# Designing a minibinder against glucosamine 6-phosphate N-acetyltransferase

The target is a eukaryotic glucosamine 6-phosphate N-acetyltransferase.

Target sequence: MSEVTLFDYNLISSEVQAALPAGYTLRPLRSGDYERGFLKVLEVLTEVGNHTKEEWLGEPRFIDGEIPDFTIAITDDKIDRVVAAGTIFVERKFVHKNGLVGHIEDIAVDANQQGKKLGLRIIQALKHIGAERGCYKVILDCSQKNIPFYEKCGFQQKEYEMAWYVPIAKAHL

Starting binder sequence: GEVDTSGLSPEAQRLFDSLVEAYREDGPAEARQMFAFFDFDPDWVSEEENRIIVEALNALREDGEPLFDEDETMANYRQ

Here is the predicted structure of the unmutated complex.
């Protein structure tokens, strides 16, 4: 089976791609990014686990093109490896006349990729997708120490995140 | 040793302080990831400010390898 691309390349900003250094490609996630180390890049954020190739290919986002999750990757083309990634998902709301809100999640950059602005390019690309999909705002959560960096990316601090982790027994319901 | 950061603009100082906080609270791996993620833009941080910040962050390591290779961080300032 040929490689599956998560969504249409027309959602990828040509301006953001042009701002990347030569030899770096910004694009939608592809099914072959399993072999290109996509999951390894995410390990900088939190526990990822060990996926078999079968578990990876069974991901509904590769199967159902209507899922509103848009994961992008940047590859270092000389080594054919994913070195940055991020996701935006589009939430449908009733407020704002059935408005759409983009939620940026799971942004990671390989720590060995210094001086290339890969994180900025991921954020710019995800904001572009949110705008193209008709979101009236794009939001994310971050730690307090990351606020100055996201302000440079054009975000304003608004609220605090509150979290409740579902107990294991209740999660079975 | 200490590196003089008094020449940083207020904006560059905020970004530097956030990186120092990441290093001290979360460790060298987190500081490296945060810097790699948010690489400075010439419009935010001048080339000289980038050198000062990288030198000051590398000076935080009492033992072991530098957190950053200065030449790699300077790619943003070359055409």
């Amino acid at each position: 089976m040929s490689e599956v691309t998560l969504f249409d390349y027309n959602l990828i900003s040509s301006e953001v791609q042009a701002a990347l250094p030569a030899g770096y490609t910004l694009r939608p996630l592809r099914s072959g990014d399993y072999e290109r180390g996509f999951l390894k890049v995410l390990e900088v954020l939190t526990e990822v686990g060990n996926h078999t190739k079968e578990e990876w290919l069974g991901e509904p986002r590769f199967i159902d093109g209507e899922i509103p999750d848009f994961t992008i990757a940047i590859t270092d083309d000389k080594i054919d490896r994913v070195v940055a990634a991020g996701t935006i998902f589009v939430e449908r709301k009733f407020v704002h006349k059935n408005g759409l809100v983009g939620h940026i999640e799971d942004i990671a950059v390989d720590a060995n990729q210094q001086g290339k602005k890969l994180g900025l390019r991921i954020i710019q690309a995800l904001k572009h997708i949110g705008a193209e999909r008709g979101c009236y705002k794009v939001i994310l959560d971050c730690s307090q120490k990351n606020i100055p960096f996201y302000e440079k990316c054009g975000f304003q601090q608004k609220e605090y995140e509150m979290a409740w982790y579902v107990p294991i027994a209740k999660a079975h319901l | 040793g200490e590196v003089d950061t008094s020449g940083l603009s207020p904006e560059a100082q905020r970004l530097f302080d956030s990186l120092v906080e990441a290093y001290r609270e979360d460790g060298p791996a987190e500081a490296r990831q945060m810097f790699a993620f948010f690489d400075f833009d010439p419009d935010w941080v001048s080339e000289e400010e980038n050198r000062i910040i990288v030198e000051a962050l590398n000076a935080l390591r009492e033992d072991g390898e530098p957190l950053f290779d200065e030449d790699e961080t300077m790619a943003n300032y070359r055409q």

Every structure and binding outcome described here comes from computational prediction rather than measurement.

## Trial 1

What does F35Q+F37V, in binder helix 2, do to the starting design?

Result: The variant is predicted to bind worse, so the starting design remains the reference, the best design so far. Binder F37 lies against target I107, V109, G119, I123 and Y150, whereas F35 has no steady partner. The model cannot place the variant reliably, but valine is plausibly too short for this largely hydrophobic pocket.

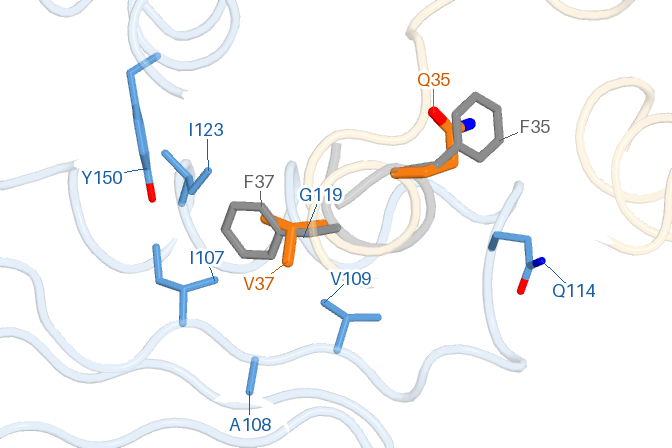
F35Q+F37V near target I107, V109 and Y150, with old side chains in gray, new ones in orange and target residues in blue. Dashes in these pictures mark polar contacts in a single prediction; the text goes by what most predictions agree on, which may be fewer bonds.

## Trial 2

How does the binder fare with F37S+F38M?

Result: It underperforms badly in silico, and the reference stands. Binder F38 rests on target N146, F149 and Y150, extending the surface covered by its neighbor F37. No dependable structure emerges for the variant. A small polar serine and a flexible methionine probably cannot replace the broad nonpolar faces of these rings.

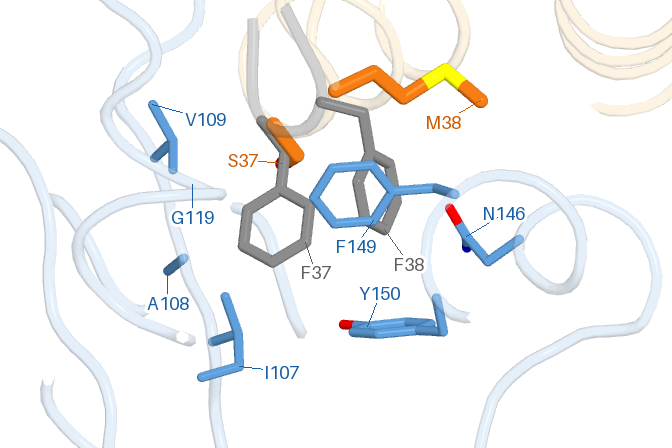
F37S+F38M beside target I107, V109, F149 and Y150.

## Trial 3

What happens when R14S+D41S turns two charged binder residues into serines?

Result: The pair is computed to be unfavorable and is dropped. In the reference, R14 of binder helix 1 touches target P148 and forms a salt bridge with E151, while binder loop residue D41 pairs with target K117. Serine can form neither bridge, but the variant's placement is uncertain, and the trial does not show which loss matters.

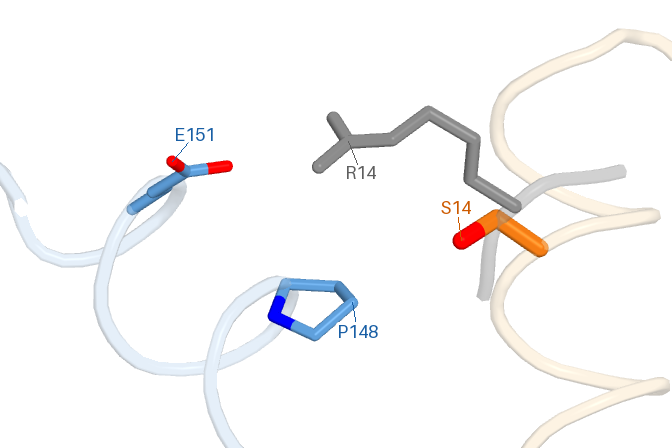
R14S with target P148 and E151.

## Trial 4

What is the effect of F38Y+F40D, in binder helix 2 and the following loop?

Result: By the model, this variant is far less likely to bind, and it is set aside. Both original phenylalanines contact target F149. The new contacts cannot be established, although bringing a hydroxyl and a negative charge toward that hydrophobic ring may carry a cost in shedding water.

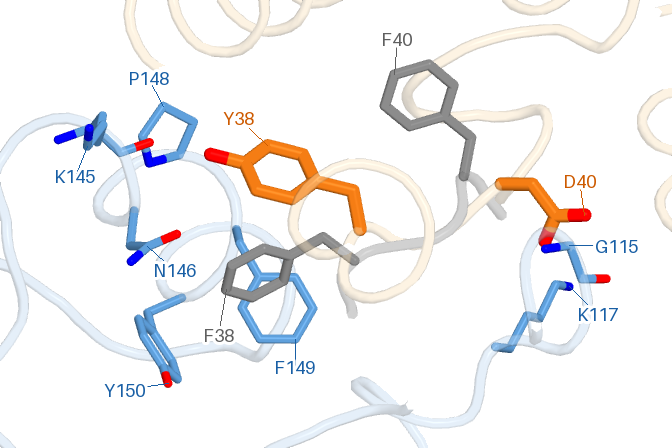
F38Y+F40D near target K117, N146, F149 and Y150.

## Trial 5

How does F40Y+N76D compare with the reference?

Result: It is predicted to bind worse and is not kept. Binder F40 leans on target F149, and N76 in binder helix 4 lies against target G115 and K117. Both replacements roughly preserve shape while adding a hydroxyl or a charge. Polarity may be the problem, but there is no trustworthy model of the complex to check.

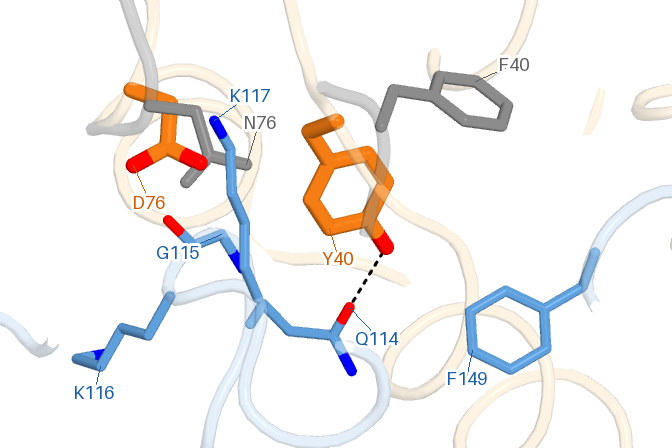
F40Y+N76D with target G115, K117 and F149.

## Trial 6

What follows from Q33E+W44F?

Result: The combination is predicted to be deleterious, leaving the reference as it is. Q33 in binder helix 2 meets target V44, and binder loop residue W44 lies against target K152. The variant has no clear binding arrangement. Either an acid beside the valine or a smaller ring against the lysine could be responsible.

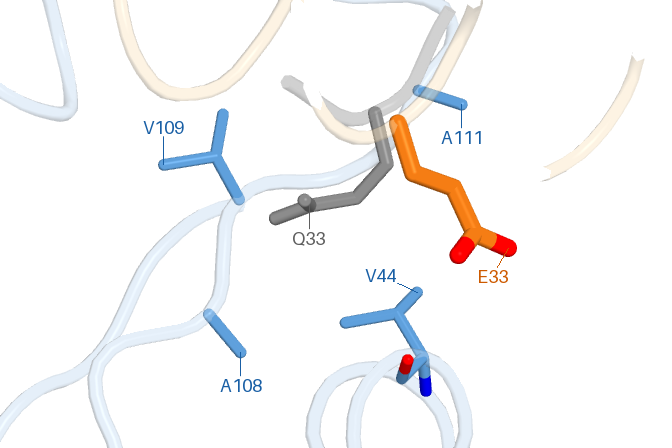
Q33E near target V44, V109 and A111.

## Trial 7

How does the binder respond to A31L+F40M?

Result: It outperforms the starting design in silico and becomes the reference. Binder M40 contacts target F149 as phenylalanine does, so this contact does not require a ring. Position 31 in binder helix 2 has no steady target contact before or after, and binder E21 loses its contact with target K145. Flexible methionine may fit better, or leucine may support the binder's fold; the contacts do not decide.

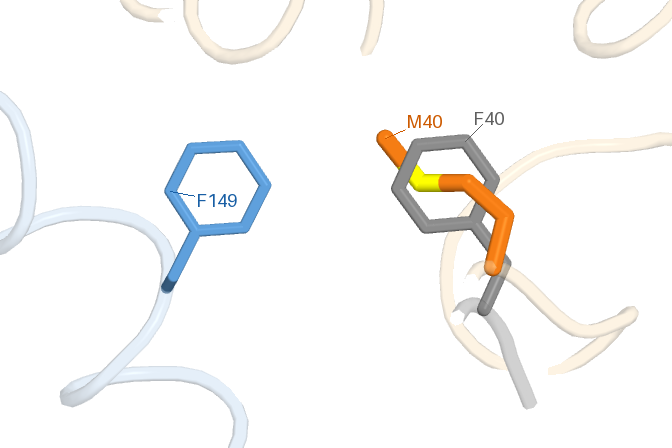
F40M beside target F149.

## Trial 8

What does F35T+A36Y do in binder helix 2?

Result: Predicted binding is much worse, and both changes are discarded. Binder F35 only grazes target Q114, while the small binder A36 sits against target A111. The model settles on no reliable arrangement afterward. There may be too little room for tyrosine beside this target loop, and threonine, which branches close to the backbone, could also weaken the helix.

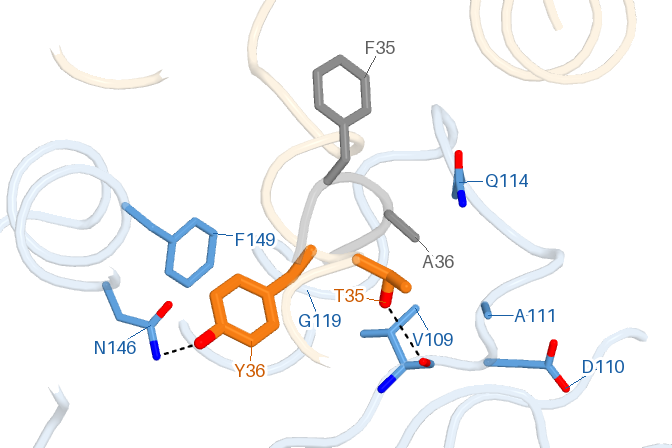
F35T+A36Y near target V109, D110, A111 and Q114.

## Trial 9

How does Q33E+W44F fare now that the binder carries A31L+F40M?

Result: The pair is computed to be strongly unfavorable, and the reference holds. Here binder Q33 touches target V44 and A111, and binder W44 reaches target F149, K152 and C153. Both are more involved than in the starting design, which might explain the larger penalty, though the variant again cannot be positioned with confidence.

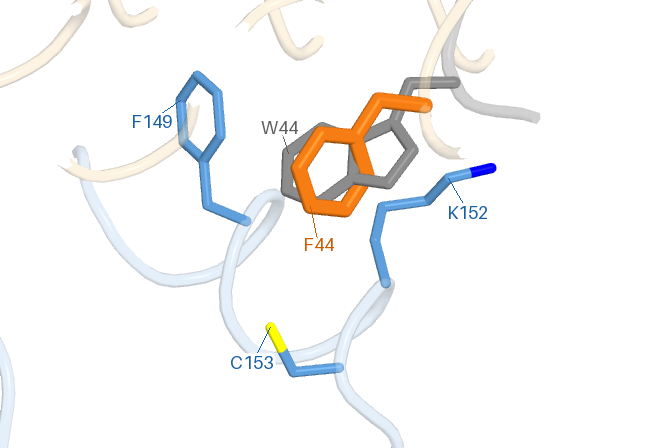
W44F with target F149, K152 and C153.

## Trial 10

What comes of Q33R+M34T, also in binder helix 2?

Result: The variant is predicted to bind better and becomes the reference. Binder R33 keeps the contact with target V44 but not A111. Binder M34 lies against target K145 and F149, whereas the shorter T34 only brushes K145 and N146.

Binder F37 now reaches target N146 and F149, and binder E30 gains a salt bridge to target K145, while binder E11, R14 and L15 lose contacts. A smaller residue at 34 may let helix 2 settle differently, although neither change is tested alone.

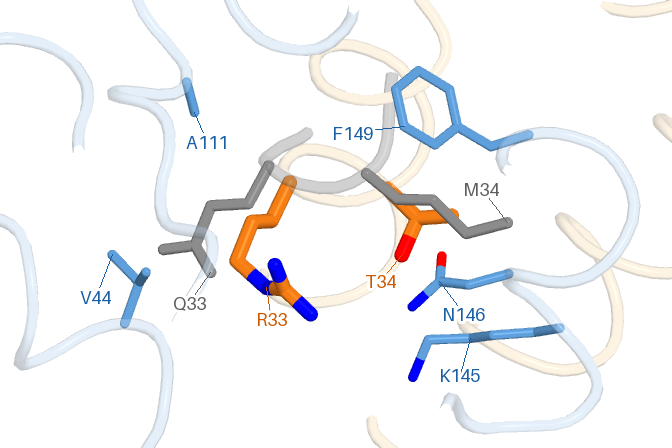
Q33R+M34T with target V44, A111, K145, N146 and F149.

## Trial 11

Where does L15I+A29E leave the design?

Result: The pair is predicted to be beneficial and is carried forward. In binder helix 1, I15 touches target P148 more lightly than leucine does, and position 29 in helix 2 has no steady partner either way. Binder F38 gains contacts with target N146 and P148, while binder S18 loses its hydrogen bond to the backbone of target K145. The benefit may therefore be indirect, through the seating of F38.

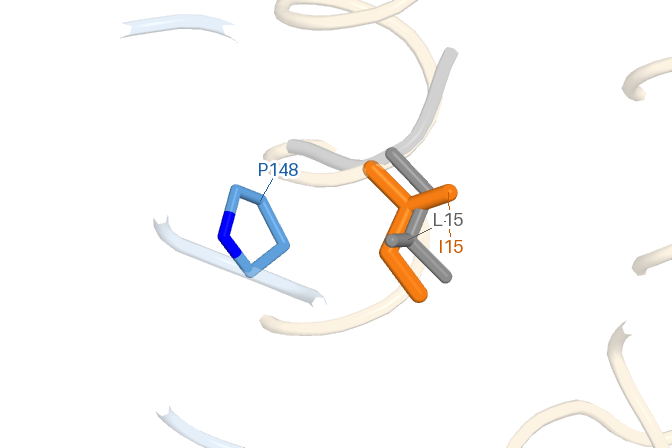
L15I beside target P148.

## Trial 12

What happens with W44F+N76A?

Result: This design underperforms the reference in silico and is dropped. Binder W44 spans target P148, F149 and K152, but phenylalanine misses P148. Alanine at binder position 76 gives up the contact with target G115. Elsewhere, binder I15 sits more firmly on target P148, and binder F38 loses target N146. Reduced coverage by either smaller side chain could account for the outcome.

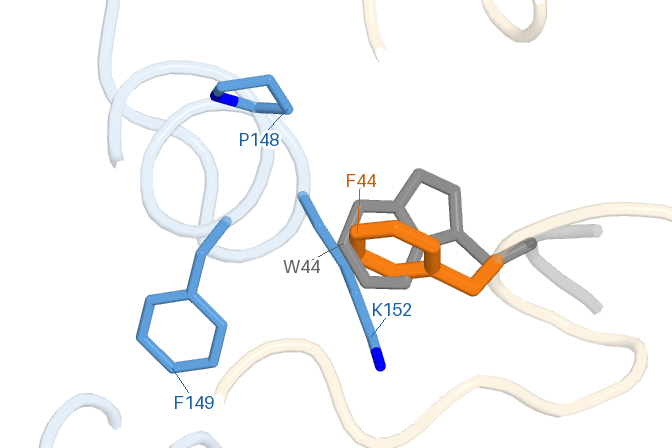
W44F with target P148, F149 and K152.

## Trial 13

What is the effect of F35L+E72D, in binder helices 2 and 4?

Result: The model makes binding far less likely, so the reference is retained. Both original residues only skim target Q114; L35 still does, while D72 has no steady contact. These local differences do little to explain so large an effect. Farther away, the salt bridge from binder D26 to target K145 disappears and one from binder E11 to target K152 forms, among other shifts, suggesting that the binder sits differently.

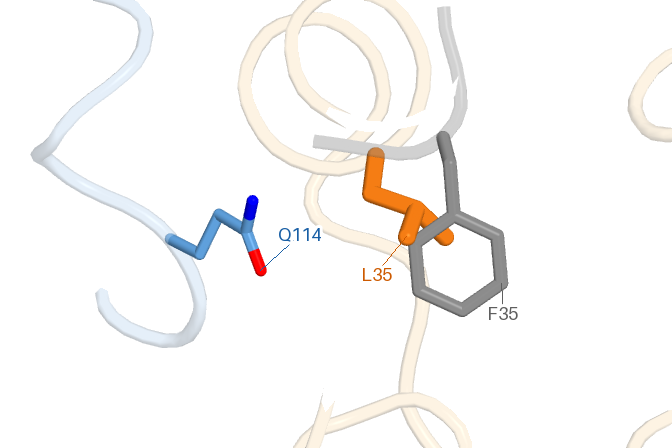
F35L beside target Q114.

## Trial 14

How does D26E+D41G, in the binder's loops, affect the design?

Result: The pair is computed to be favorable, giving a new reference. Binder E26 keeps the salt bridge to target K145 with a longer side chain. G41 gives up the bridge to target K117, which is evidently dispensable here.

Binder D43 gains a salt bridge with target K152, binder D39 closes against target G115, and binder N76 moves from target G115 to Q114. Glycine may free the loop to position its neighboring acids, though E26 could also contribute.

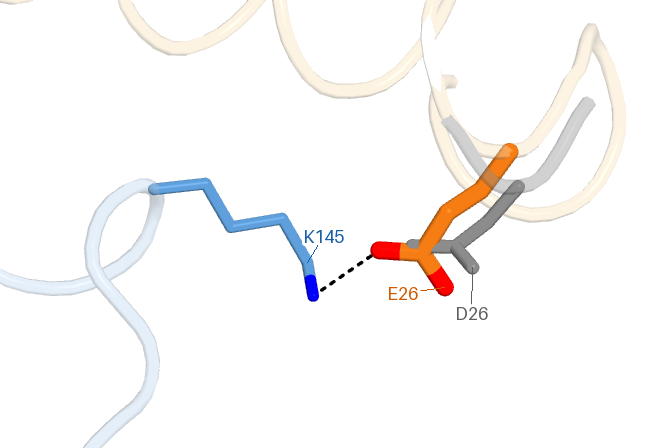
D26E beside target K145.

## Trial 15

What does the model make of A36L+W44F?

Result: It predicts much worse binding, and neither change is kept. Binder L36 touches target Q114 but loses alanine's contact with A111. Binder F44 retains target F149 and K152 while trading P148 for C153, and the backbone hydrogen bond between binder D43 and target K152 is lost. As with A36Y, extra bulk at 36 may be a poor fit, but W44F has also appeared only in losing pairs.

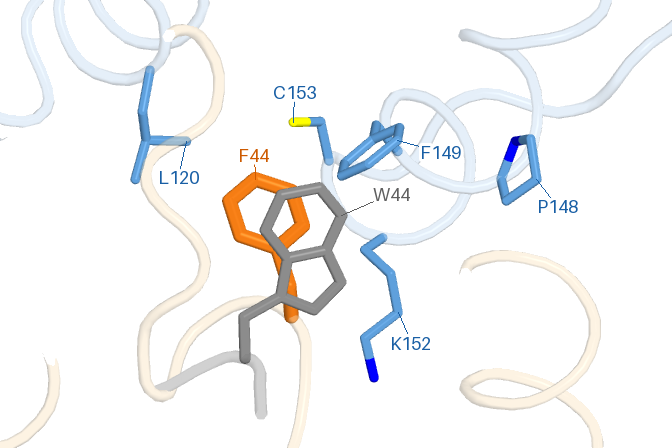
W44F near target P148, F149, K152 and C153.

## Trial 16

How does D17N+T34Q compare with the reference?

Result: It is predicted to be strongly deleterious and is discarded. Position 17 in binder helix 1 has no steady target contact in either form. Binder Q34 keeps threonine's contact with target K145 and adds a hydrogen bond to N146. However, binder E30 loses its salt bridge to target K145, and binder F38 loses target N146. Glutamine may displace its neighbors from these partners, costing more than the new bond provides.

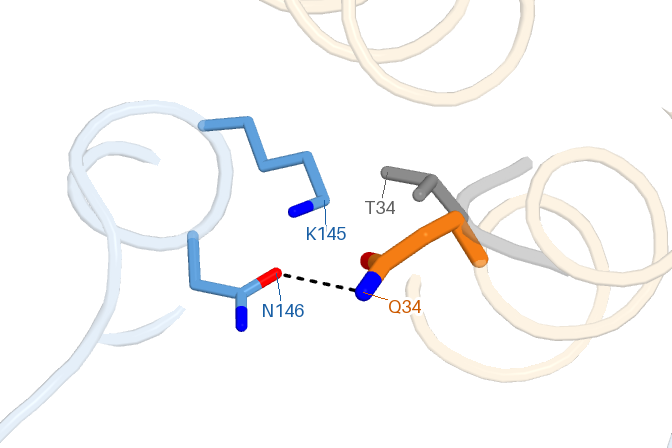
T34Q with target K145 and N146.

## Trial 17

What happens when R14Y+Q79Y puts tyrosines in helix 1 and at the binder's C-terminus?

Result: The variant is less likely to bind, by the model, and the reference stays. Binder Y14 contacts target P148 and E151, replacing arginine's salt bridge to E151 with a hydrogen bond. Binder Y79 loses glutamine's contact with target G115, and the bridge from binder D43 to target K152 also goes. Together with R14S, this suggests that target E151 prefers a positive partner, although neither change is isolated.

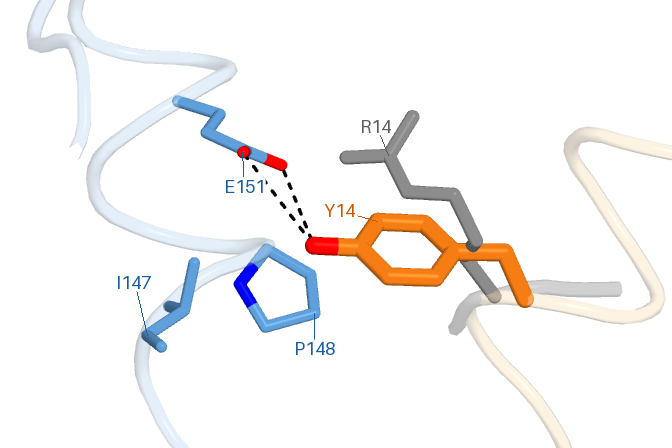
R14Y near target I147, P148 and E151.

## Trial 18

How does the binder fare with E30Q+N76R?

Result: It underperforms by a wide margin in silico and is not adopted. Q30 in binder helix 2 still lies against target K145 but, being neutral, forms no salt bridge. Binder R76 contacts target G115 instead of Q114, while binder Q79 loses its own contact with G115. The missing charge pair is a plausible cause, as is bringing arginine near target K116 and K117.

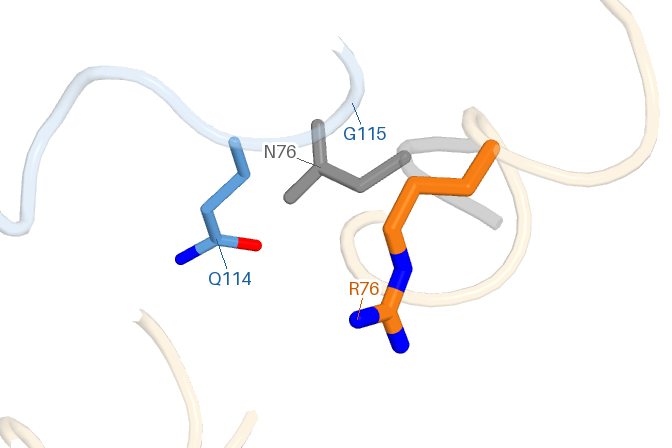
N76R with target Q114 and G115.

## The overall best design

The best design is the reference from trial 14, which is predicted to bind far better than the start. It carries L15I+D26E+A29E+A31L+Q33R+M34T+F40M+D41G.

Final binder sequence: GEVDTSGLSPEAQRIFDSLVEAYREEGPEELRRTFAFFDMGPDWVSEEENRIIVEALNALREDGEPLFDEDETMANYRQ

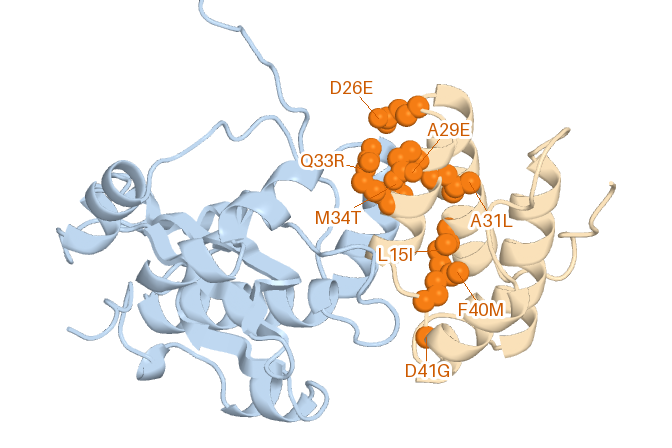
The whole final complex, with the target in pale blue, the binder in pale orange and side chains that differ from the start as orange spheres.

## What does this target want from a binder?

The predictions favor an aromatic center. Binder F37 covers target I107, V109, N146, F149 and Y150, with binder F38 alongside on N146 and F149. Binder W44 spreads its large ring across target P148, F149 and K152.

Around that center, they favor complementary charges: acids at binder 26 and 30 for target K145, an acid at binder 43 for target K152, and arginine at binder 14 for target E151. Binder D39, never varied, hydrogen-bonds to the backbone of target G115, K116 and K117. Compact residues appear to suit binder 34 and 36, and methionine at 40 and glycine at 41 both belong to favorable pairs.

The predictions argue against shrinking the rings at binder 37 and 44, replacing F35 or F38, adding bulk at 36, placing glutamine at 34, or removing the charge at 14 or 30. Because every change comes paired with another, these preferences for individual positions remain inferences.